A helical surface that mixes charged lysines, polar glutamines and a few greasy side chains poses a chemical problem: how can a binder cover the nonpolar parts without stranding the polar ones away from water? Our target is a DUF2564 family protein from Bacillaceae, and our binder is a nanobody. Structures and outcomes alike come from computation, with nothing measured at the bench.

Target sequence: MDKFSNEEVTTGYNDLKQVEVSIQSAQKMIGTATMSMSPQQLEEATNALNDAKAQLQSAKAHGTGVDEQFLQQCMQSIQTCEQQLTEAKR

Starting nanobody: QVKLEESGGGLVQAGGSLRLSCAASGSTSSIDYIGWFRQAPGKEREFVADIDSIRGKTYYADSVKGRFTIYRDNYKNTVYLQMNSLKPEDTAVYYCNALVFSAVKEYWGQGTQVTVSS

Predicted complex (target, then binder):
Amino acid sequence: MDKFSNEEVTTGYNDLKQVEVSIQSAQKMIGTATMSMSPQQLEEATNALNDAKAQLQSAKAHGTGVDEQFLQQCMQSIQTCEQQLTEAKR
Amino acid sequence: QVKLEESGGGLVQAGGSLRLSCAASGSTSSIDYIGWFRQAPGKEREFVADIDSIRGKTYYADSVKGRFTIYRDNYKNTVYLQMNSLKPEDTAVYYCNALVFSAVKEYWGQGTQVTVSS
């Protein structure tokens, strides 16, 4: 029985899209949390960043459509988000 | 910077078992994901299994699920891949791989050969 997810047929494109959406979501939530300085919004932004990391790893694990340049660009965006959250939590 | 050294590969008969080790050194506390990929001759490198270093959650390719187990010994900074019920199609060079988001870097070991004979 094939247990890949139901997006298996278009996995490469859908994986890249999910990564991009997840990073954009994390960026937006960090911006909101930084403006509010709310501890709960900072936690939610942290969770969104962790979800983006998981989405990138999932895309890499599926092996389709993820080249080195895309991986590097996503990792750079995530690292920037991580720095922003660290600064906001001080 | 992270250095990865694999070991434990070898020749085994179908149905047998092997345990691979990946010894990580350097800035190992920065590793976000660590795991295994493999590459058979003439094929592209494919994912096998990894561990989210922070949350401990494990992930497996469907082709190895139920047969392979990934786990970590934090005291030794070593990640293991226990491979049971080996099949000839598991024959490949197995590579340890680590992602470090803080350094924007992906690290690879040199690989260890696993050969499963009929």

Numbering runs sequentially along each chain, with no antibody scheme. Each design is made from, and compared with, the best so far, called the incumbent. Changes are always in the binder.

What happens with phenylalanine in place of Tyr33, a CDR1 residue resting against the target's Gln57?

Prediction: This is expected to help greatly, and the design becomes the incumbent. The ring now reaches the target's Lys53 and Ala54 as well, and binder Ile54 also meets Lys53. Losing the hydroxyl probably lets the ring settle against nonpolar atoms without burying a polar group.

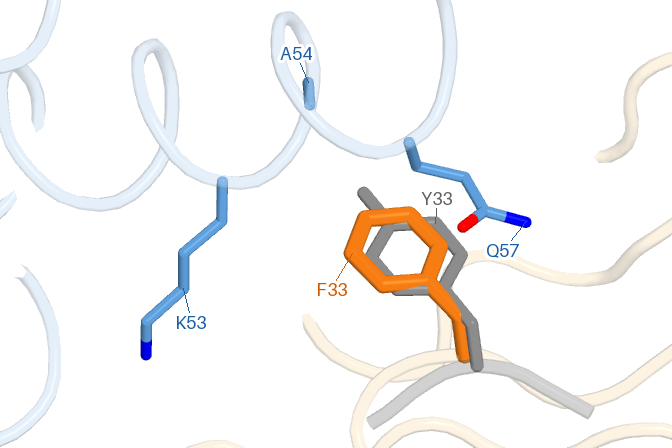
Phenylalanine replaces Tyr33 near Lys53, Ala54 and Gln57, with the old side chain gray, the new one orange and target residues blue. In every panel, a dashed line is a polar contact in that particular model; a bond that most other predictions lack is treated as absent in the text.

What about tyrosine in place of Ser102, which grazes the target's Gln79 and Glu82 from CDR3?

Prediction: The design comes out behind. Tyrosine only brushes the same pair, so the contacts leave the loss unexplained.

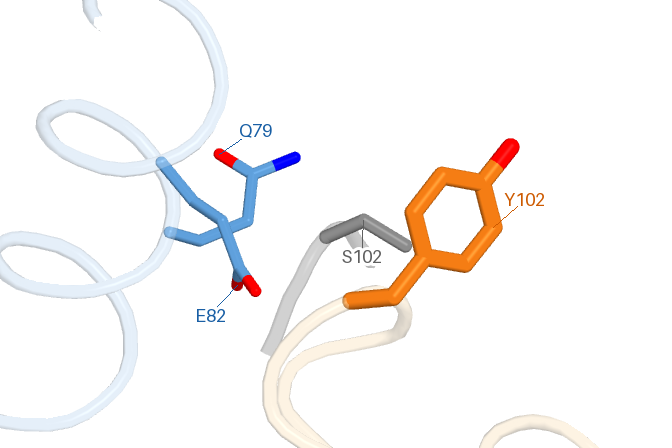
Tyrosine replaces Ser102 near the target's Gln79 and Glu82.

Suppose we put aspartate in place of Ile54, histidine in place of Phe101 and alanine in place of Glu106? On the target, Ile54 touches Asn50 and Lys53, Phe101 lies against Lys53, Leu56, Met75 and Ile78, and Glu106 forms a salt bridge with Lys60.

Prediction: Together they are expected to hurt badly. The binder docks differently, with His101 at the target's Gln18, Ala106 at its Asp51, and Asp54 without a steady partner. Giving up both nonpolar contacts and a salt bridge may unseat it.

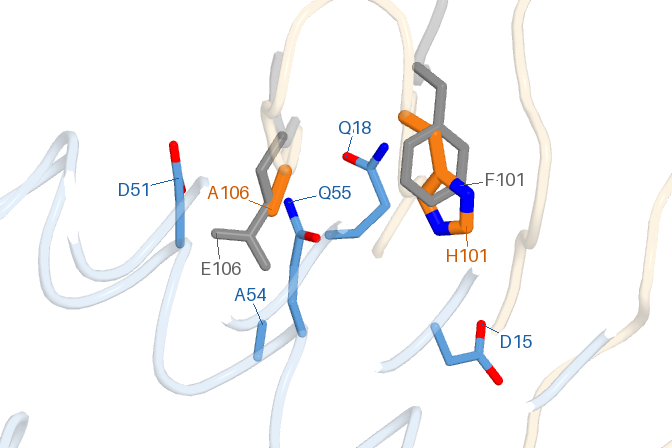
Histidine at 101 and alanine at 106 appear near the target's Gln18 and Asp51, with the old binder laid onto the new pose.

How does tyrosine fare in place of Val104, a CDR3 residue against the target's Met75, Gln76 and Gln79?

Prediction: It falls far behind. Those contacts survive and a backbone hydrogen bond to the target's Gln72 appears, so the contacts offer no explanation. Perhaps the ring is too bulky here.

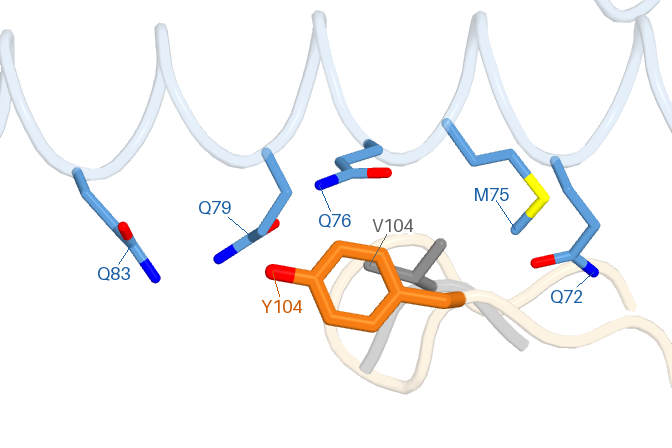
Tyrosine replaces Val104 near the target's Gln72, Met75, Gln76 and Gln79.

Does glutamate in place of Ser102, at the fringe of the target's Gln79 and Glu82, make a difference?

Prediction: The design comes out about level, and the incumbent stays. Glutamate merely skims Gln79, probably leaving its charge in water.

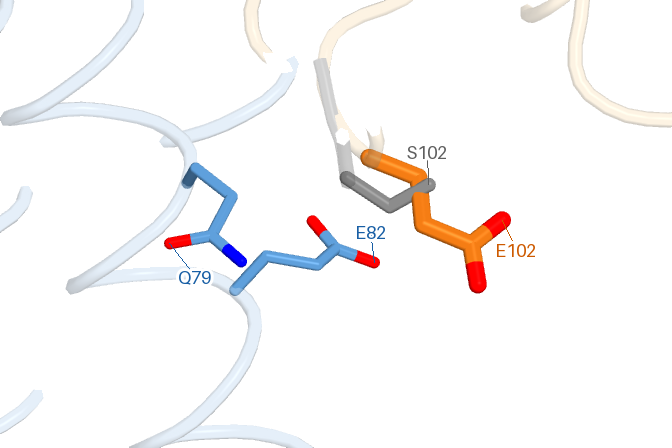
Glutamate replaces Ser102 near the target's Gln79 and Glu82.

What of leucine in place of Phe101, the CDR3 ring against the target's Lys53, Leu56, Met75 and Ile78?

Prediction: This one change is expected to hurt severely. No reliable docking emerges. Leucine is greasy too, so the patch probably needs the ring's breadth and flatness.

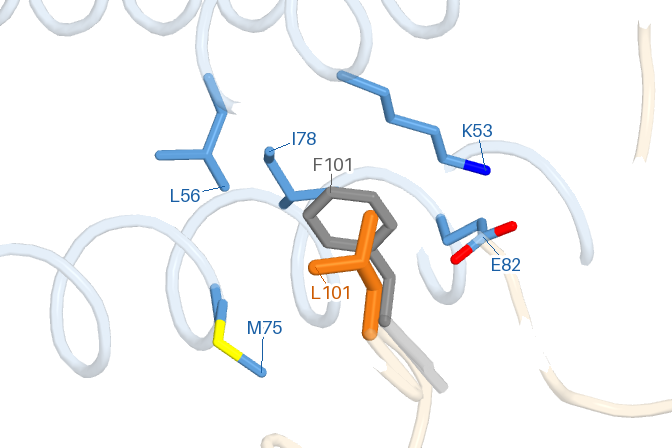
Leucine replaces Phe101, drawn with the target's Lys53, Leu56, Met75 and Ile78.

Now what if we combine alanine in place of Ile54, isoleucine in place of Leu99 and glutamate in place of Lys105? Ile54 meets the target's Asn50 and Lys53, Leu99 its Lys60 and Met75, and Lys105 just brushes Met75.

Prediction: The result is roughly a tie, so the incumbent remains. Ala54 loses steady contact, Glu105 stays marginal, and Ile99 trades Lys60 for the target's Leu71. Lys60 gains a salt bridge to binder Asp50 but loses a hydrogen bond to binder Asn97, while binder Arg55 loses its salt bridge to the target's Asp51. Gains and losses may cancel.

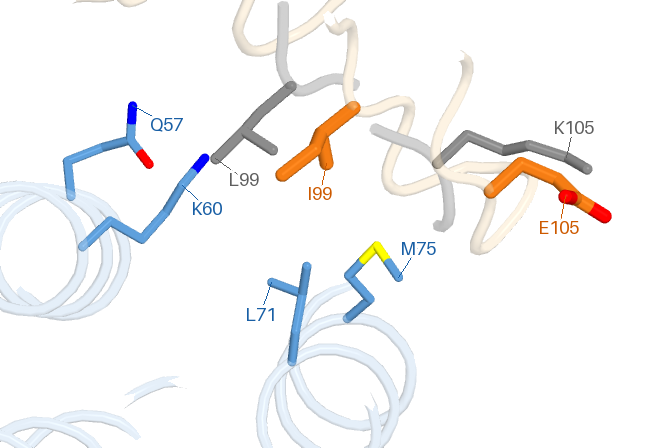
Isoleucine at 99 and glutamate at 105 appear with the target's Lys60, Leu71 and Met75.

What follows from tyrosine in place of Phe33, proline in place of Leu99 and tyrosine in place of Phe101? Between them, the old residues cover the target's Lys53, Ala54, Leu56, Gln57, Lys60, Met75 and Ile78.

Prediction: The trio lands far behind, with no dependable pose. Tyr33 has already fared worse than phenylalanine; proline may also distort CDR3, and Tyr101 may bury a hydroxyl.

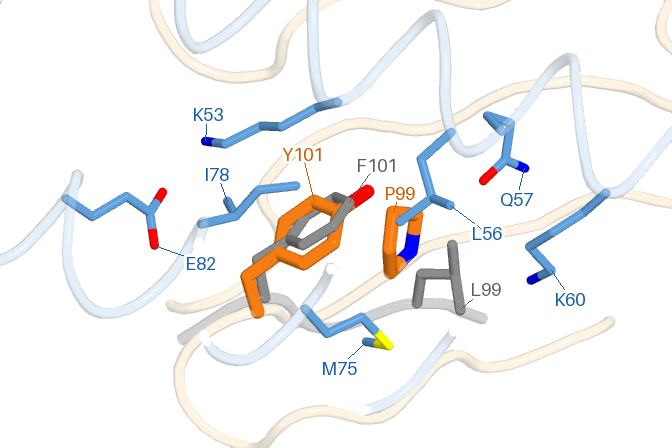
Tyrosine at 101 and proline at 99 appear with the target's Leu56, Lys60, Met75 and Ile78.

And tryptophan in place of Leu99, which sits against the target's Lys60 and Met75?

Prediction: It is expected to hurt a great deal. Tryptophan touches the target's Leu56, Gln57, Lys60 and Leu71 but leaves Met75, and binder Ile54 slips off Lys53. The large ring may wedge the surfaces out of register.

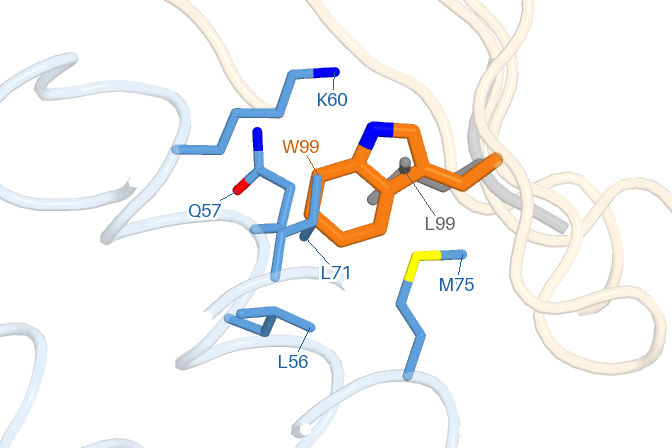
Tryptophan replaces Leu99 near the target's Leu56, Gln57, Lys60, Leu71 and Met75.

How about glutamate in place of Ile54, the CDR2 neighbour of the target's Asn50 and Lys53?

Prediction: The design trails by a wide margin. Glu54 finds no steady partner, and binder Arg55 loses its salt bridge to the target's Asp51. The level design containing Ala54 suffered similar losses, so the added negative charge is the likelier cause.

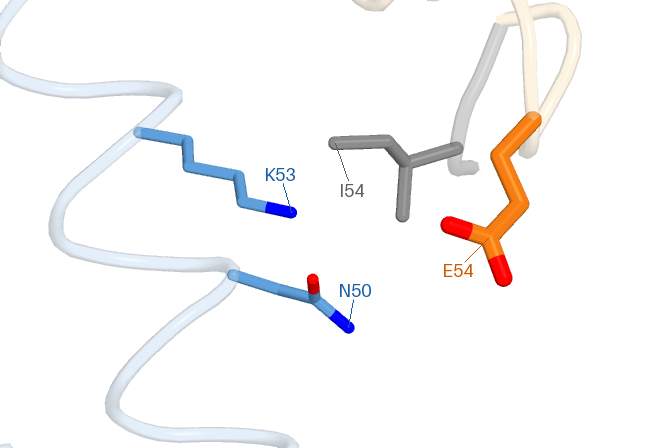
Glutamate replaces Ile54 near the target's Asn50 and Lys53.

What does asparagine do in place of Asp32, which forms a salt bridge with the target's Lys53 but lies near its like-charged Glu82?

Prediction: The change is expected to hurt. Asparagine only grazes Lys53, suggesting that the attraction outweighs the repulsion in this design.

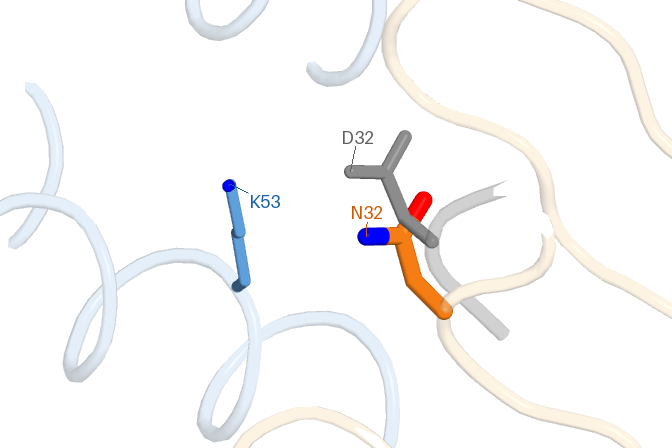
Asparagine replaces Asp32 near the target's Lys53.

Where do we land with glutamate in place of Phe33, proline in place of Phe101 and aspartate in place of Glu106? The two rings flank the target's Lys53, reaching Gln57 and Met75 respectively, while Glu106 pairs with its Lys60.

Prediction: We land far behind. Asp106 keeps the salt bridge, but Glu33 touches only Lys53 and Pro101 only Ile78. Losing both rings probably strips away too much nonpolar contact.

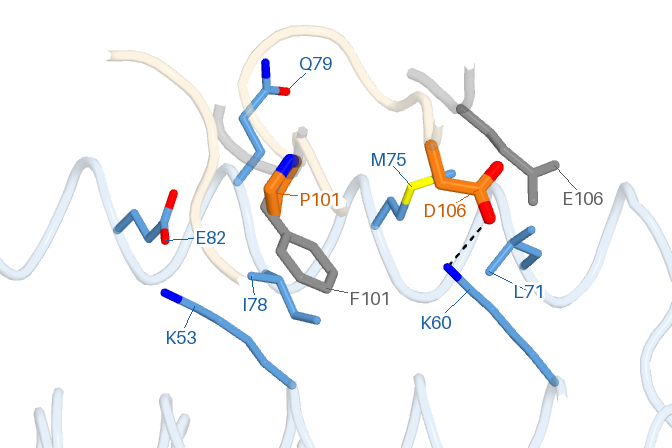
Proline at 101 and aspartate at 106 appear with the target's Lys53, Lys60 and Ile78.

What comes of glutamate in place of Asp50, isoleucine in place of Leu99 and glutamate in place of Ala103? Asp50, in CDR2, hydrogen bonds to the target's Gln57, Leu99 touches its Lys60 and Met75, and Ala103 has no steady partner.

Prediction: This design comes out ahead and becomes the incumbent, carrying all three changes forward. Glu50 keeps the hydrogen bond and adds a salt bridge to Lys60, Ile99 meets the target's Leu71 and Met75, and Glu103 stays free. Binder Arg55 exchanges its salt bridge for a hydrogen bond to the target's Asn50. Glutamate's longer reach at 50 may help, though no change is isolated.

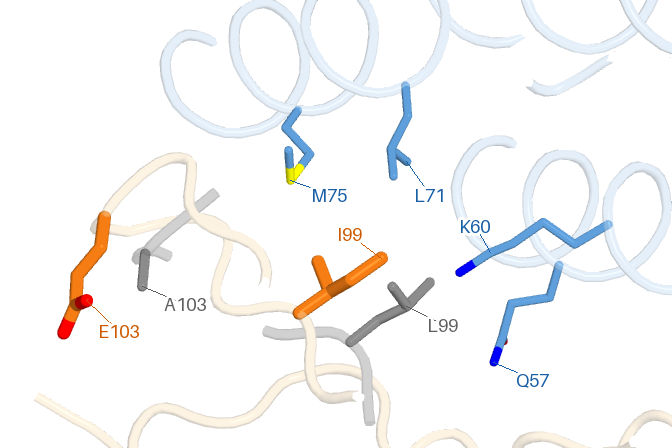
Isoleucine at 99 and glutamate at 103 appear with the target's Gln57, Lys60, Leu71 and Met75.

Suppose we take aspartate in place of Glu50, alanine in place of Ile54 and glutamine in place of Lys105? Glu50 links the target's Gln57 and Lys60, Ile54 now lacks steady contact, and Lys105 skims Met75.

Prediction: The combination is expected to hurt. Asp50 holds Gln57 but loses Lys60, and binder Arg55 loses its hydrogen bond. Positions 54 and 105 remain peripheral, making the shorter acid the likeliest cause.

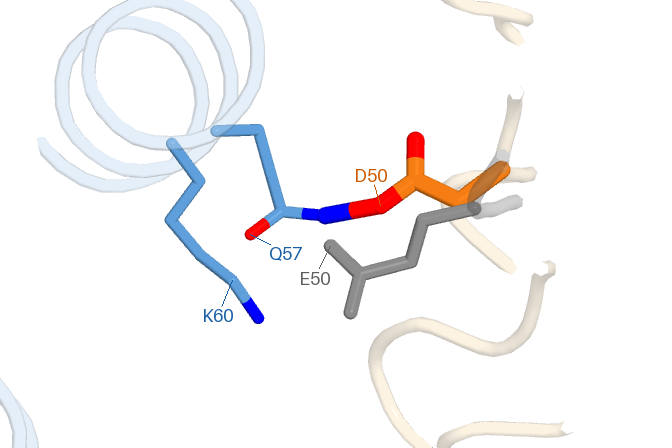
Aspartate replaces Glu50 near the target's Gln57 and Lys60.

What about tyrosine in place of Glu50, leucine in place of Arg55 and leucine in place of Ile99? The old residues engage, respectively, the target's Gln57 and Lys60, its Asn50, and its Leu71 and Met75.

Prediction: The design finishes far behind, and its placement is uncertain. Removing two polar partners at once may be responsible, but the changes cannot be separated.

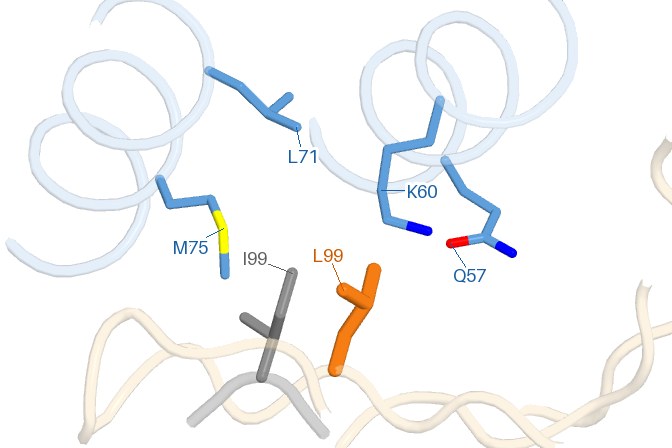
Leucine replaces Ile99, drawn with the target's Lys60, Leu71 and Met75.

How do aspartate in place of Glu50, histidine in place of Arg55 and threonine in place of Val104 fare? Glu50 bridges the target's Gln57 and Lys60, Arg55 bonds to its Asn50, and Val104 lies along Met75, Gln76 and Gln79.

Prediction: They are expected to hurt considerably. The Lys60 salt bridge goes, His55 hardly reaches Asn50, and binder Ile99 loses Leu71. Thr104 keeps valine's neighbours but is more polar. Several weakened contacts probably add up.

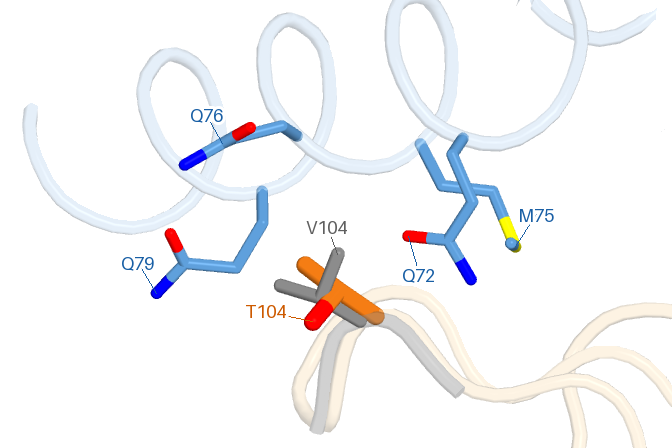
Threonine replaces Val104 near the target's Met75, Gln76 and Gln79.

What happens with tyrosine in place of Phe33, alanine in place of Ile54 and leucine in place of Ile99? Phe33 now touches the target's Lys53, Leu56 and Gln57, Ile54 nothing steadily, and Ile99 Leu71 and Met75.

Prediction: This set comes out far behind. Tyr33 loses Leu56, Ala54 stays free, and Leu99 swaps Leu71 for Lys60, which regains its bonds to binder Asn97 and Glu106. The restored hydroxyl is a likely contributor, given the earlier single change at 33.

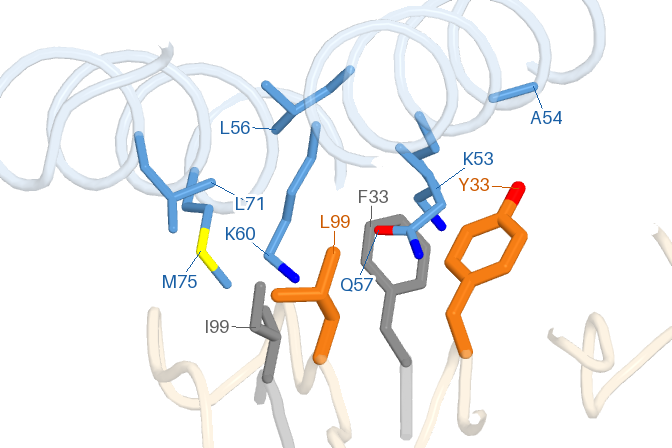
Tyrosine at 33 and leucine at 99 appear with the target's Lys53, Leu56, Gln57, Lys60 and Leu71.

The incumbent, carrying Phe33, Glu50, Ile99 and Glu103, is therefore the best design overall. It comes out far ahead of the start in the prediction, with a confidently modelled interface.

Final nanobody: QVKLEESGGGLVQAGGSLRLSCAASGSTSSIDFIGWFRQAPGKEREFVAEIDSIRGKTYYADSVKGRFTIYRDNYKNTVYLQMNSLKPEDTAVYYCNAIVFSEVKEYWGQGTQVTVSS

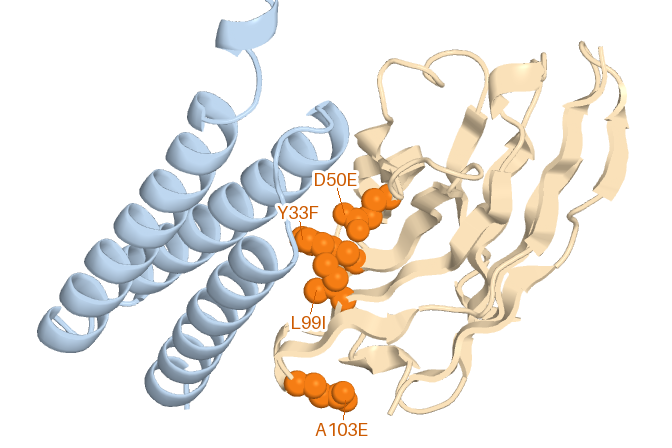
The final complex shows the target in pale blue and the binder in pale orange, with side chains that differ from the start as orange spheres.

So what does this target want? The predictions favor phenylalanine at binder positions 33 and 101, covering the target's Lys53, Leu56, Gln57, Met75 and Ile78 between them. They favor modest aliphatic side chains around its Met75, namely isoleucine or leucine at 99 and valine at 104. Among polar groups they favor aspartate at 32 and, on evidence from combined changes, glutamate at 50 to span the target's Gln57 and Lys60 and arginine at 55 to reach its Asn50. They disfavor a hydroxyl on ring 33, leucine at 101, an acid at 54, and large rings at 99, 102 or 104, even where those rings add contacts.